Target, a DUF5659 domain-containing protein from unclassified Synechococcales (possibly one domain of it): MALSDEELLAYASAWGFRCEADALGIMEIYPPRDSEADWKMMQRGDRWVLFAHGEPQLNFYLDDVLKFLKQRRSA

Starting binder, a nanobody numbered sequentially along the chain: QVQLVESGGGLVQSGDSLRLSCTASGRTSNIFVIGWYRQAPGKRRELVADIYSNGRIEYADSVKGRFTISRDNTKDTVYLQMNSLKPEDTAVYYCNAILRGRSRDYWGKGTQVTVSS

Modelled complex:
């Protein structure tokens, strides 16, 4: 079963990550509100760009985004 | 810290070609990725084509084989060659860039492409 953007965002929200759309509908995923982590992910086509400490690092497919978030979720 | 200006849009017939240009100014040496989005009325803005600073190029499936992205390093300009245009390619086309040292993207104002049948 292929993971959709909507399913990814539902998991991210349920795990406590902040999911925000800009005025153009481009989605961003942020660390939880109380986290001191300094990263975000920005949707770009069918991939997501990870920013760490203000630097773009990689683009991820949806499955890779899910793995990234699972590793960083709160209990 | 960059300004992006698109040009080359217009009204064409199905099957025609157009070339769009995006000229970047400002801190252009820091560009990580630059490319094209498009937005048709009532639709989400979608990525069309990207060119990364390492030379990697990516296309949306809907335009592969018809559109070609290229970059002129001497003019800080990125081109989108659009061949075999279809009415479904009708949209405002936007240039977009992500820079190193910034955790955001930058947008141009867009250029209209209209393809009549």
């Amino acid at each position: 079963m292929a993971l959709s953007d909507e399913e990814l965002l539902a998991y991210a929200s349920a795990w406590g990550f902040r999911c925000e759309a800009d005025a153009l509908g481009i989605m961003e995923i942020y660390p939880p509100r109380d986290s001191e982590a300094d990263w975000k992910m920005m949707q770009r086509g069918d991939r997501w760009v990870l920013f760490a400490h203000g630097e773009p690092q990689l683009n991820f497919y949806l499955d890779d985004v899910l793995k990234f978030l699972k590793q960083r979720r709160s209990a | 810290q960059v300004q992006l200006v698109e040009s080359g849009g217009g009204l064409v017939q199905s099957g025609d070609s157009l070339r769009l240009s995006c000229t970047a100014s400002g801190r252009t040496s820091n560009i990580f990725v630059i490319g094209w989005y498009r937005q048709a009325p009532g639709k989400r803005r979608e990525l069309v084509a990207d060119i990364y600073s390492n030379g990697r190029i990516e296309y949306a499936d809907s335009v592969k084989g018809r559109f070609t992205i290229s970059r002129d390093n001497t003019k800080d300009t990125v081109y989108l060659q659009m061949n075999s245009l279809k009415p479904e390619d009708t949209a405002v086309y936007y240039c977009n860039a992500i820079l190193r040292g910034r955790s955001r993207d930058y947008w141009g104002k867009g250029t209209q492409v209209t393809v009549s049948s």

Everything below, from the structures to the verdicts on binding, is computed, not measured in a lab.

## Design 1: F32H, V33A, S103A, R104Y

In this binder, the combination of F32H, V33A, S103A and R104Y is predicted to reduce binding. The starting design stays the working design. In it, F32 in CDR1 rests against the target's P56, and its neighbor V33 sits against the target's R44. In CDR3, the backbone of S103 hydrogen-bonds to the target's K40 while its side chain touches F51; R104 makes only slight contact. With all four changed, the model no longer places the binder with confidence. Histidine is more polar than phenylalanine, so it may suit the proline less well, but four mutations together can't be told apart.

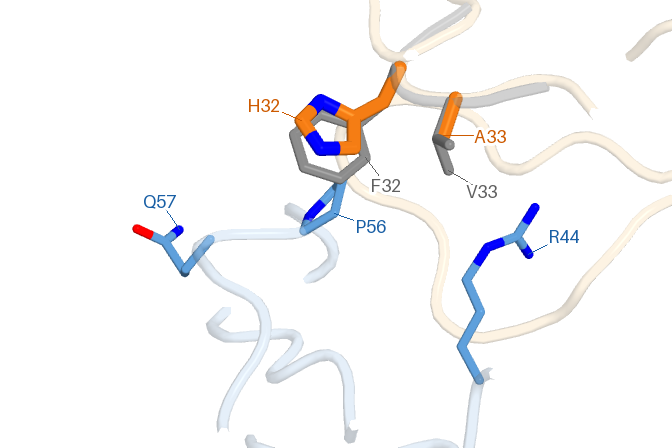
F32H and V33A laid onto the earlier design's pose, near the target's R44, P56 and Q57, with old side chains in gray, new ones in orange and the target's residues in blue. The close-ups each come from a single predicted structure, whose polar contacts are dashed; some don't hold up in repeat predictions, and the text doesn't count them.

## Design 2: F32M, S103T

Introducing F32M and S103T is expected to lower binding to the target by a wide margin, so neither mutation is kept. The same two contact points are involved: F32 against the target's P56, and S103 between K40 and F51. Methionine is still greasy, but it is flexible and has no ring, and threonine is bulkier than serine. The prediction settles on no reliable placement for either new residue. Loss of the flat aromatic face at position 32 is one plausible cause, though S103T may share the blame.

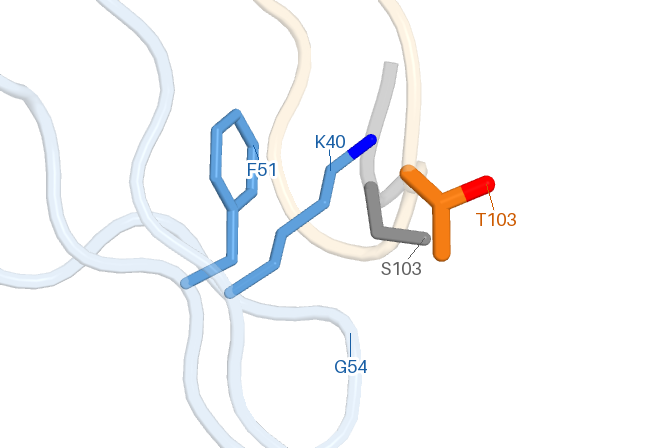
S103T laid onto the earlier design's pose, near the target's K40, F51 and G54.

## Design 3: E58Y, R102S

With E58Y and R102S, the binder is predicted to hold the target much more firmly, and both mutations carry forward. E58, in CDR2, forms a salt bridge with the target's R47. Y58 gives up that charge pairing and lays its side chain against the same arginine. In CDR3, R102 shares a backbone-to-backbone hydrogen bond with the target's G54; S102 makes only light contact there. An aromatic ring can pack well along arginine's long side chain, which may explain the gain, but the two mutations arrive together and the credit can't be divided.

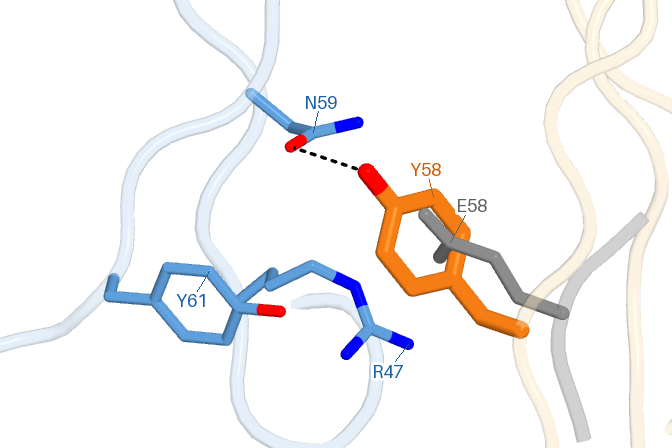
E58Y beside the target's R47, N59 and Y61.

## Design 4: F32A

In this binder, F32A alone is predicted to reduce binding severely, and F32 stays. In the working design, the phenylalanine covers the target's P56 and Q57. Alanine keeps only a stub of that side chain, and the model can't settle on a dependable pose without the rest. Because nothing else changes, this is a clean test: the large ring at position 32 appears to matter a great deal, probably through the greasy surface it buries against the proline.

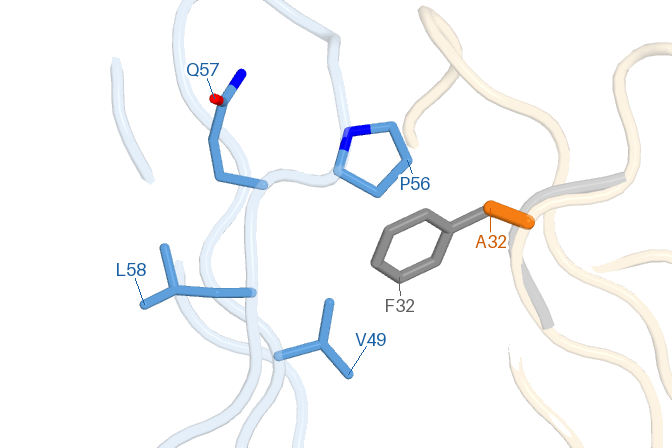
F32A laid onto the earlier design's pose, near the target's V49, P56, Q57 and L58.

## Design 5: Y52F

Introducing Y52F is expected to lower binding to the target sharply, so Y52 remains. This CDR2 tyrosine hydrogen-bonds to the target's N59. Phenylalanine has the same ring without the hydroxyl group, and F52 has only glancing contact with the target's R47 and N59. It is a small edit with a large computed cost. The likely reason is that a polar asparagine is left without its partner.

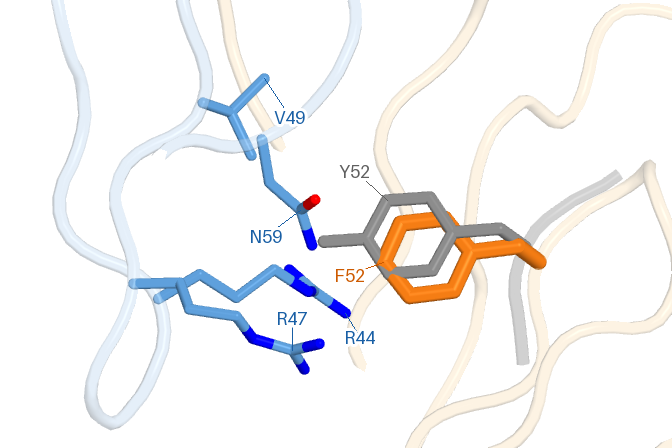
Y52F near the target's R44, R47, V49 and N59.

## Design 6: Y58E, S102D

With Y58E and S102D, the binder is predicted to hold the target far less firmly, and the working design is unchanged. E58 restores the salt bridge to the target's R47 that the starting binder had, replacing the packing of Y58. D102 makes the same light contacts with F51, G54 and P56 as S102 did. So a charge pair returns and the prediction still falls. Tyrosine's broad contact may simply suit R47 better than a lone charge, although the added acid at position 102 could also contribute.

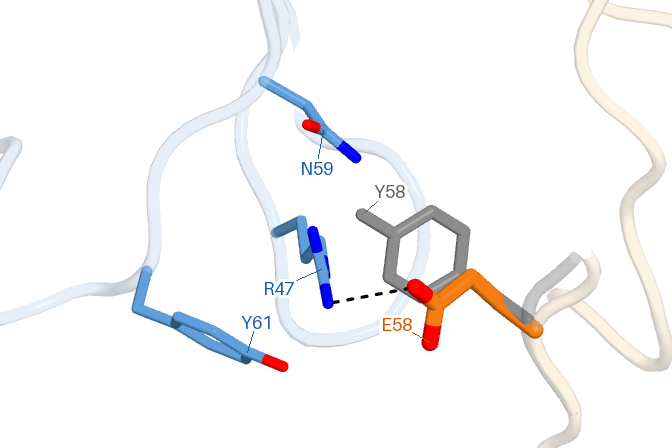
Y58E beside the target's R47, N59 and Y61.

## Design 7: I34V, G35N, Y58H, G101D

In this binder, I34V, G35N, Y58H and G101D together are predicted to reduce binding greatly, and none is adopted. I34 and G35, in CDR1, lie at the edge of the contact with the target's R44. Y58 packs against R47, and the backbone of G101 in CDR3 hydrogen-bonds to the target's E55. None of the four replacements is placed with confidence. One possible problem is G101D, which brings a negative charge toward the already negative E55, but the set can't be untangled.

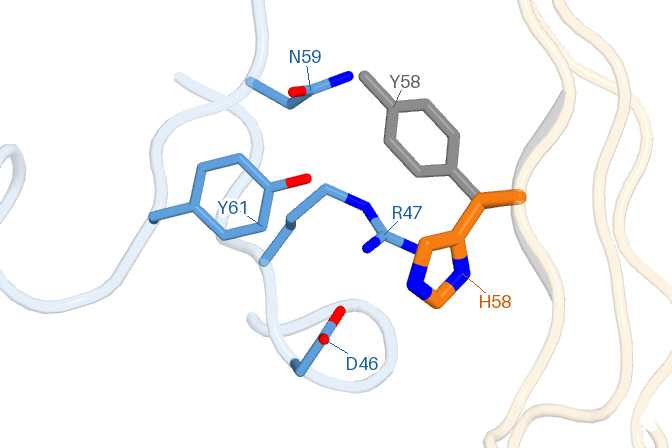
Y58H laid onto the earlier design's pose, near the target's D46, R47, N59 and Y61.

## Design 8: F32K, D50Q, Y52Q, S103A

Introducing F32K, D50Q, Y52Q and S103A is expected to lower binding to the target drastically, so the working design stands. The four mutations reach most of the main contacts at once: F32 on P56 and Q57, the salt bridge from D50 in CDR2 to the target's R44, the hydrogen bond from Y52 to N59, and S103 beside K40 and F51. The model finds no trustworthy arrangement for the result. D50Q removes the negative charge facing R44, a plausible part of the loss, but not one that can be isolated here.

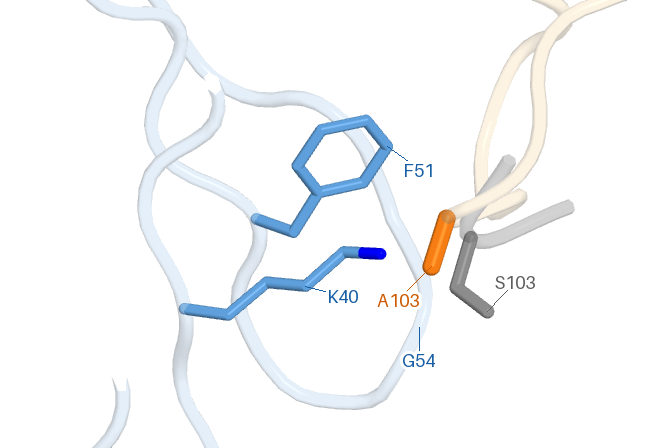
S103A laid onto the earlier design's pose, near the target's K40, F51 and G54.

## Design 9: Y58N, I98Y, S102I, R104L

With Y58N, I98Y, S102I and R104L, the binder is predicted to hold the target much less firmly, and all four are dropped. I98, in CDR3, nestles against the target's R44, F51 and P56, while Y58 covers R47. S102 and R104 touch the target only lightly. After the changes, the predicted pose can't be relied on. Tyrosine is much larger than isoleucine and may not fit the space I98 fills, though Y58N also removes a ring that was in contact.

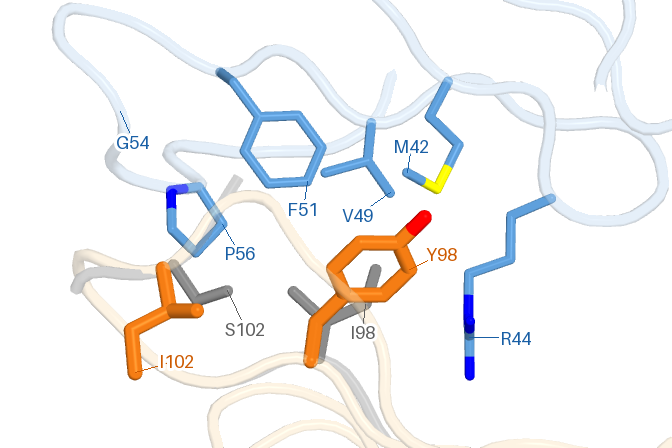
I98Y and S102I laid onto the earlier design's pose, near the target's M42, R44, V49, F51, G54 and P56.

## Design 10: V33I

In this binder, V33I is predicted to reduce binding strongly, and V33 is retained. The edit adds a single carbon to a CDR1 side chain. Valine packs against the target's R44, and so does isoleucine, so the listed contacts don't explain the drop. Crowding from the slightly larger side chain is a reasonable guess, but no more than that.

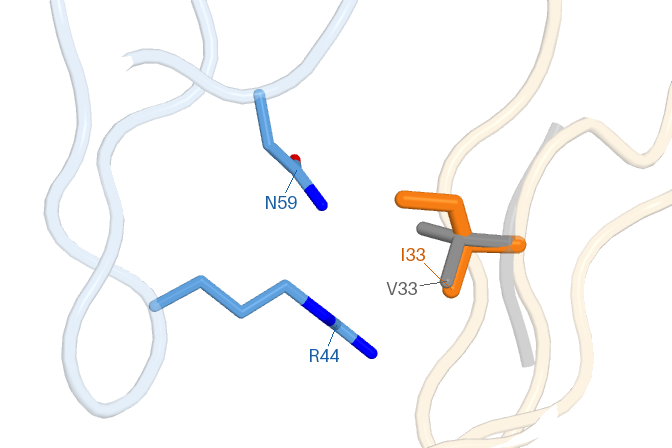
V33I near the target's R44 and N59.

## Design 11: D50G

Introducing D50G is expected to lower binding to the target by a large margin, so D50 stays in place. The aspartate forms a salt bridge with the target's R44. Glycine has no side chain at all, and the model loses its confident placement of the binder. With only this residue altered, the inference is fairly direct: the negative charge opposite R44 seems to be a major support for the interface.

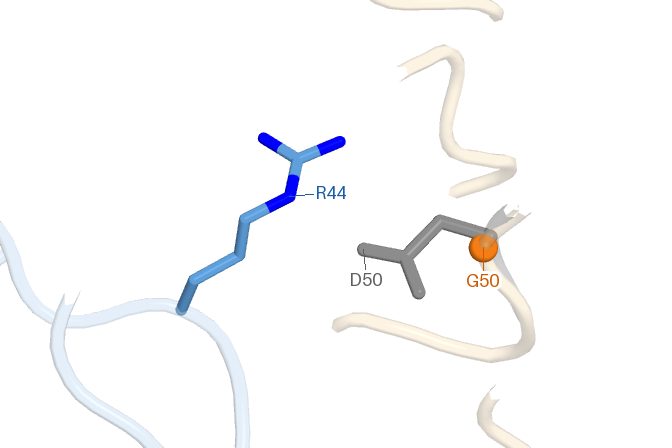
D50G laid onto the earlier design's pose, near the target's R44.

## Design 12: F32W

With F32W, the binder is predicted to hold the target more firmly, and W32 joins the working design. F32 sits on the target's P56 and Q57. The larger indole of W32 packs on V49, P56 and L58, reaching more of the greasy surface. The backbone hydrogen bond between S102 and the target's G54 also reappears. Extra aromatic area over a nonpolar patch is the likeliest reason for the gain.

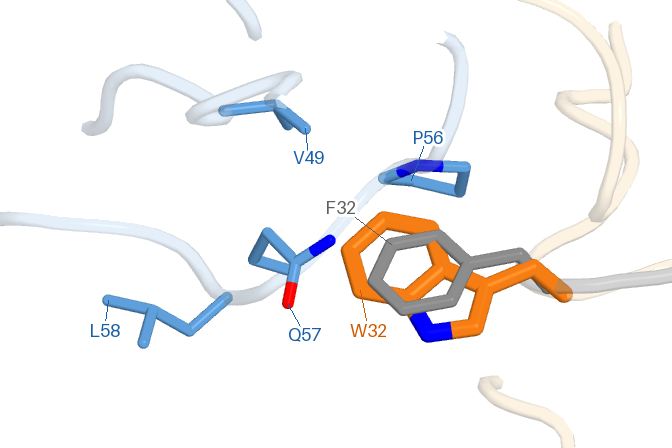
F32W near the target's V49, P56, Q57 and L58.

## Design 13: V33A, L99I, R100Y, D105Y

In this binder, V33A, L99I, R100Y and D105Y together are predicted to boost binding, and all four are carried forward. The clearest change is at the end of CDR3. D105 packs only on the target's M42, whereas Y105 packs on I26, M42 and R44, and its side chain hydrogen-bonds to the backbone of Q43. A33 touches R44 more lightly than V33 did, and positions 99 and 100 keep their slight contacts. Elsewhere, the binder's own R44 gains a hydrogen bond to the backbone of the target's G25, Y52 packs on N59, and I98 reaches V49. Tyrosine's mix of ring and hydroxyl at 105 may drive much of this, but the edits weren't separated.

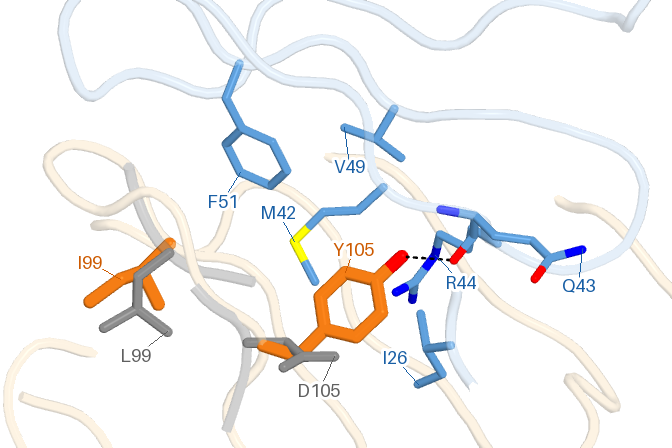
D105Y and L99I near the target's I26, M42, Q43, R44, V49 and F51.

## Design 14: S102R

Introducing S102R is expected to leave binding to the target about where it was, so the working design keeps S102. The contact here is a hydrogen bond between the binder's backbone and the backbone of the target's G54, and it is present with either residue. Since the side chain isn't part of that bond, it makes sense that serine and arginine perform alike.

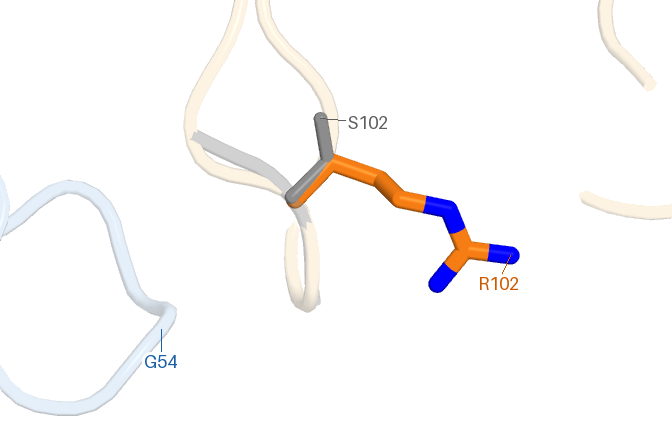
S102R beside the target's G54.

## Design 15: I34Q, R56K

With I34Q and R56K, the binder is predicted to hold the target more firmly, and both mutations are kept. The contacts don't explain why. Q34 only grazes the target's R44, where I34 had no steady contact, and position 56 in CDR2 has none before or after. Two contacts even disappear: the hydrogen bond from the binder's R44 to G25, and the packing of Y52 on N59. The gain is best taken as unexplained.

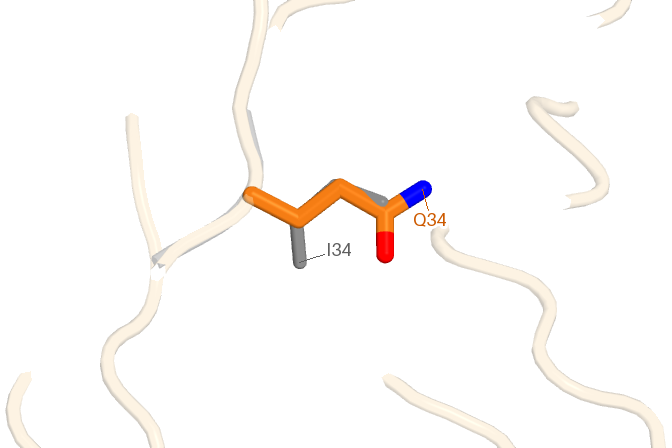
I34Q in the binder, with no target residue close enough to be drawn.

## Design 16: Y100N, S102E

In this binder, Y100N and S102E are predicted to reduce binding, and neither is adopted. Position 100 makes slight contact either way, moving from the target's E55 and P56 to G54 and P56. The backbone bond from 102 to G54 survives, but the backbone of G101 now bonds to G54 instead of E55. The new glutamate adds negative charge near the target's own E55, which may disturb this stretch, though Y100N could also be responsible.

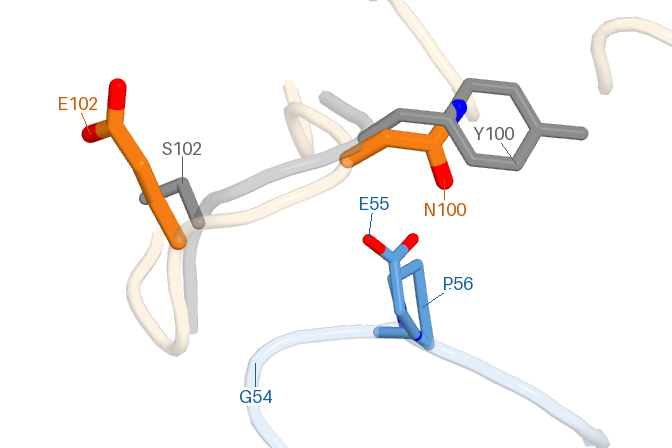
S102E and Y100N near the target's G54, E55 and P56.

## Design 17: I98L, S102D

Introducing I98L and S102D is expected to lower binding to the target substantially, so I98 and S102 remain. I98 packs on the target's R44, V49, F51 and P56. L98 holds on to the first three but loses P56. D102 keeps the backbone bond to G54. Leucine has the same size as isoleucine but a different shape, which may fit this pocket less well; the added acid is a second suspect.

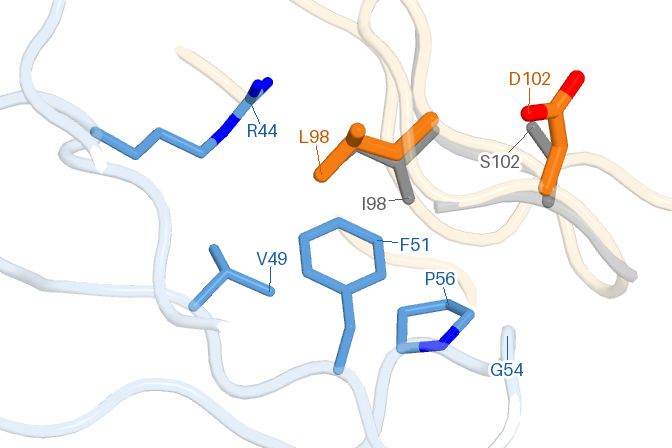
I98L and S102D near the target's R44, V49, F51, G54 and P56.

## Design 18: G35F, Y58D

With G35F and Y58D, the binder is predicted to hold the target far less firmly, and the working design is untouched. G35 barely meets the target's R44, and Y58 packs on R47. Phenylalanine puts a bulky ring where there was no side chain, while aspartate is too short to replace tyrosine's broad surface. Either could plausibly unsettle the pose, which the model no longer predicts with confidence.

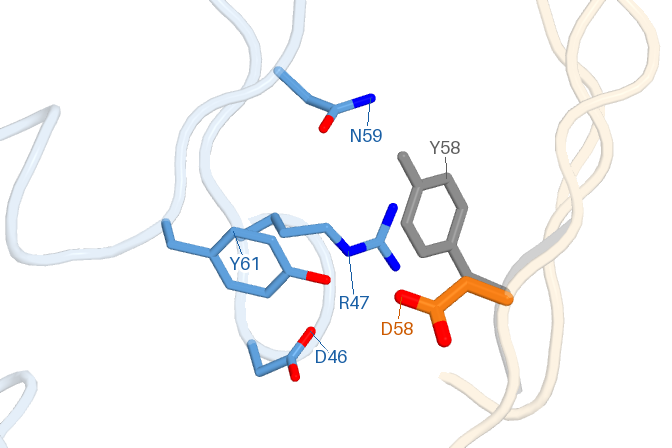
Y58D laid onto the earlier design's pose, near the target's D46, R47, N59 and Y61.

## Design 19: S103G

In this binder, S103G is predicted to reduce binding, and S103 is kept. The backbone bond to the target's K40 survives, and G103 adds a backbone bond with G54. Y52 also regains its hydrogen bond and packing with N59. What goes missing is the packing of the serine side chain on F51. That small contact, or the added flexibility of glycine, may outweigh the gains.

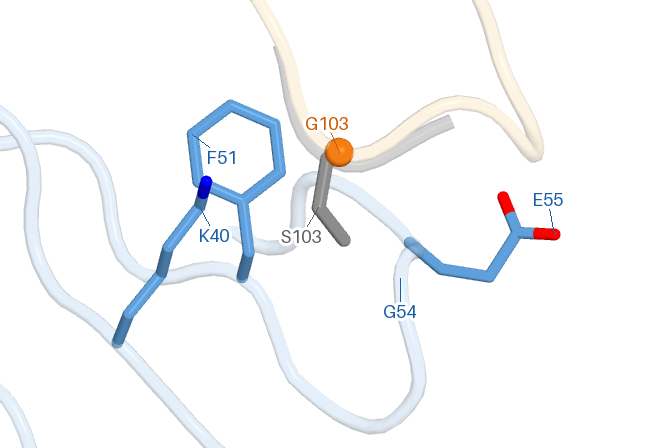
S103G near the target's K40, F51, G54 and E55.

## The best design

The strongest prediction belongs to the working design reached with I34Q and R56K. It differs from the start by F32W, V33A, I34Q, R56K, E58Y, L99I, R100Y, R102S and D105Y, and is predicted to bind far better: QVQLVESGGGLVQSGDSLRLSCTASGRTSNIWAQGWYRQAPGKRRELVADIYSNGKIYYADSVKGRFTISRDNTKDTVYLQMNSLKPEDTAVYYCNAIIYGSSRYYWGKGTQVTVSS

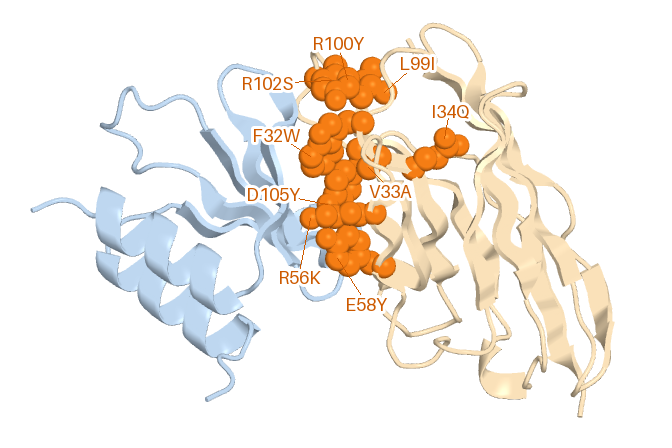
The whole final complex, with the target in pale blue, the binder in pale orange and the side chains that differ from the start as orange spheres.

## What this target wants from a binder

The predictions favor a large, flat aromatic at position 32, over the target's V49, P56 and L58. Tryptophan does better than phenylalanine, alanine fails on its own, and histidine, methionine and lysine appear only in losing combinations.

The target's R44 and R47 call for two kinds of partner. Position 50 needs a negative charge; removing it with glycine is costly. Position 58 seems to prefer tyrosine's broad surface, since every design that replaces it loses, though always alongside other changes. At position 52, tyrosine's hydroxyl matters, as phenylalanine alone shows.

In CDR3, isoleucine at 98 looks well matched to its greasy surroundings, and serine at 103 beats glycine. Tyrosine at 105 is promising, but it arrived in a group. Position 102 works mainly through its backbone and accepts serine or arginine equally. Acidic residues there appear only in designs that lose, so they are best avoided near E55, with the caveat that they never came alone.

Position 33 doesn't welcome isoleucine, while alanine is acceptable in the best design. The benefit of I34Q with R56K is real in the predictions but unexplained, so it makes a poor general rule.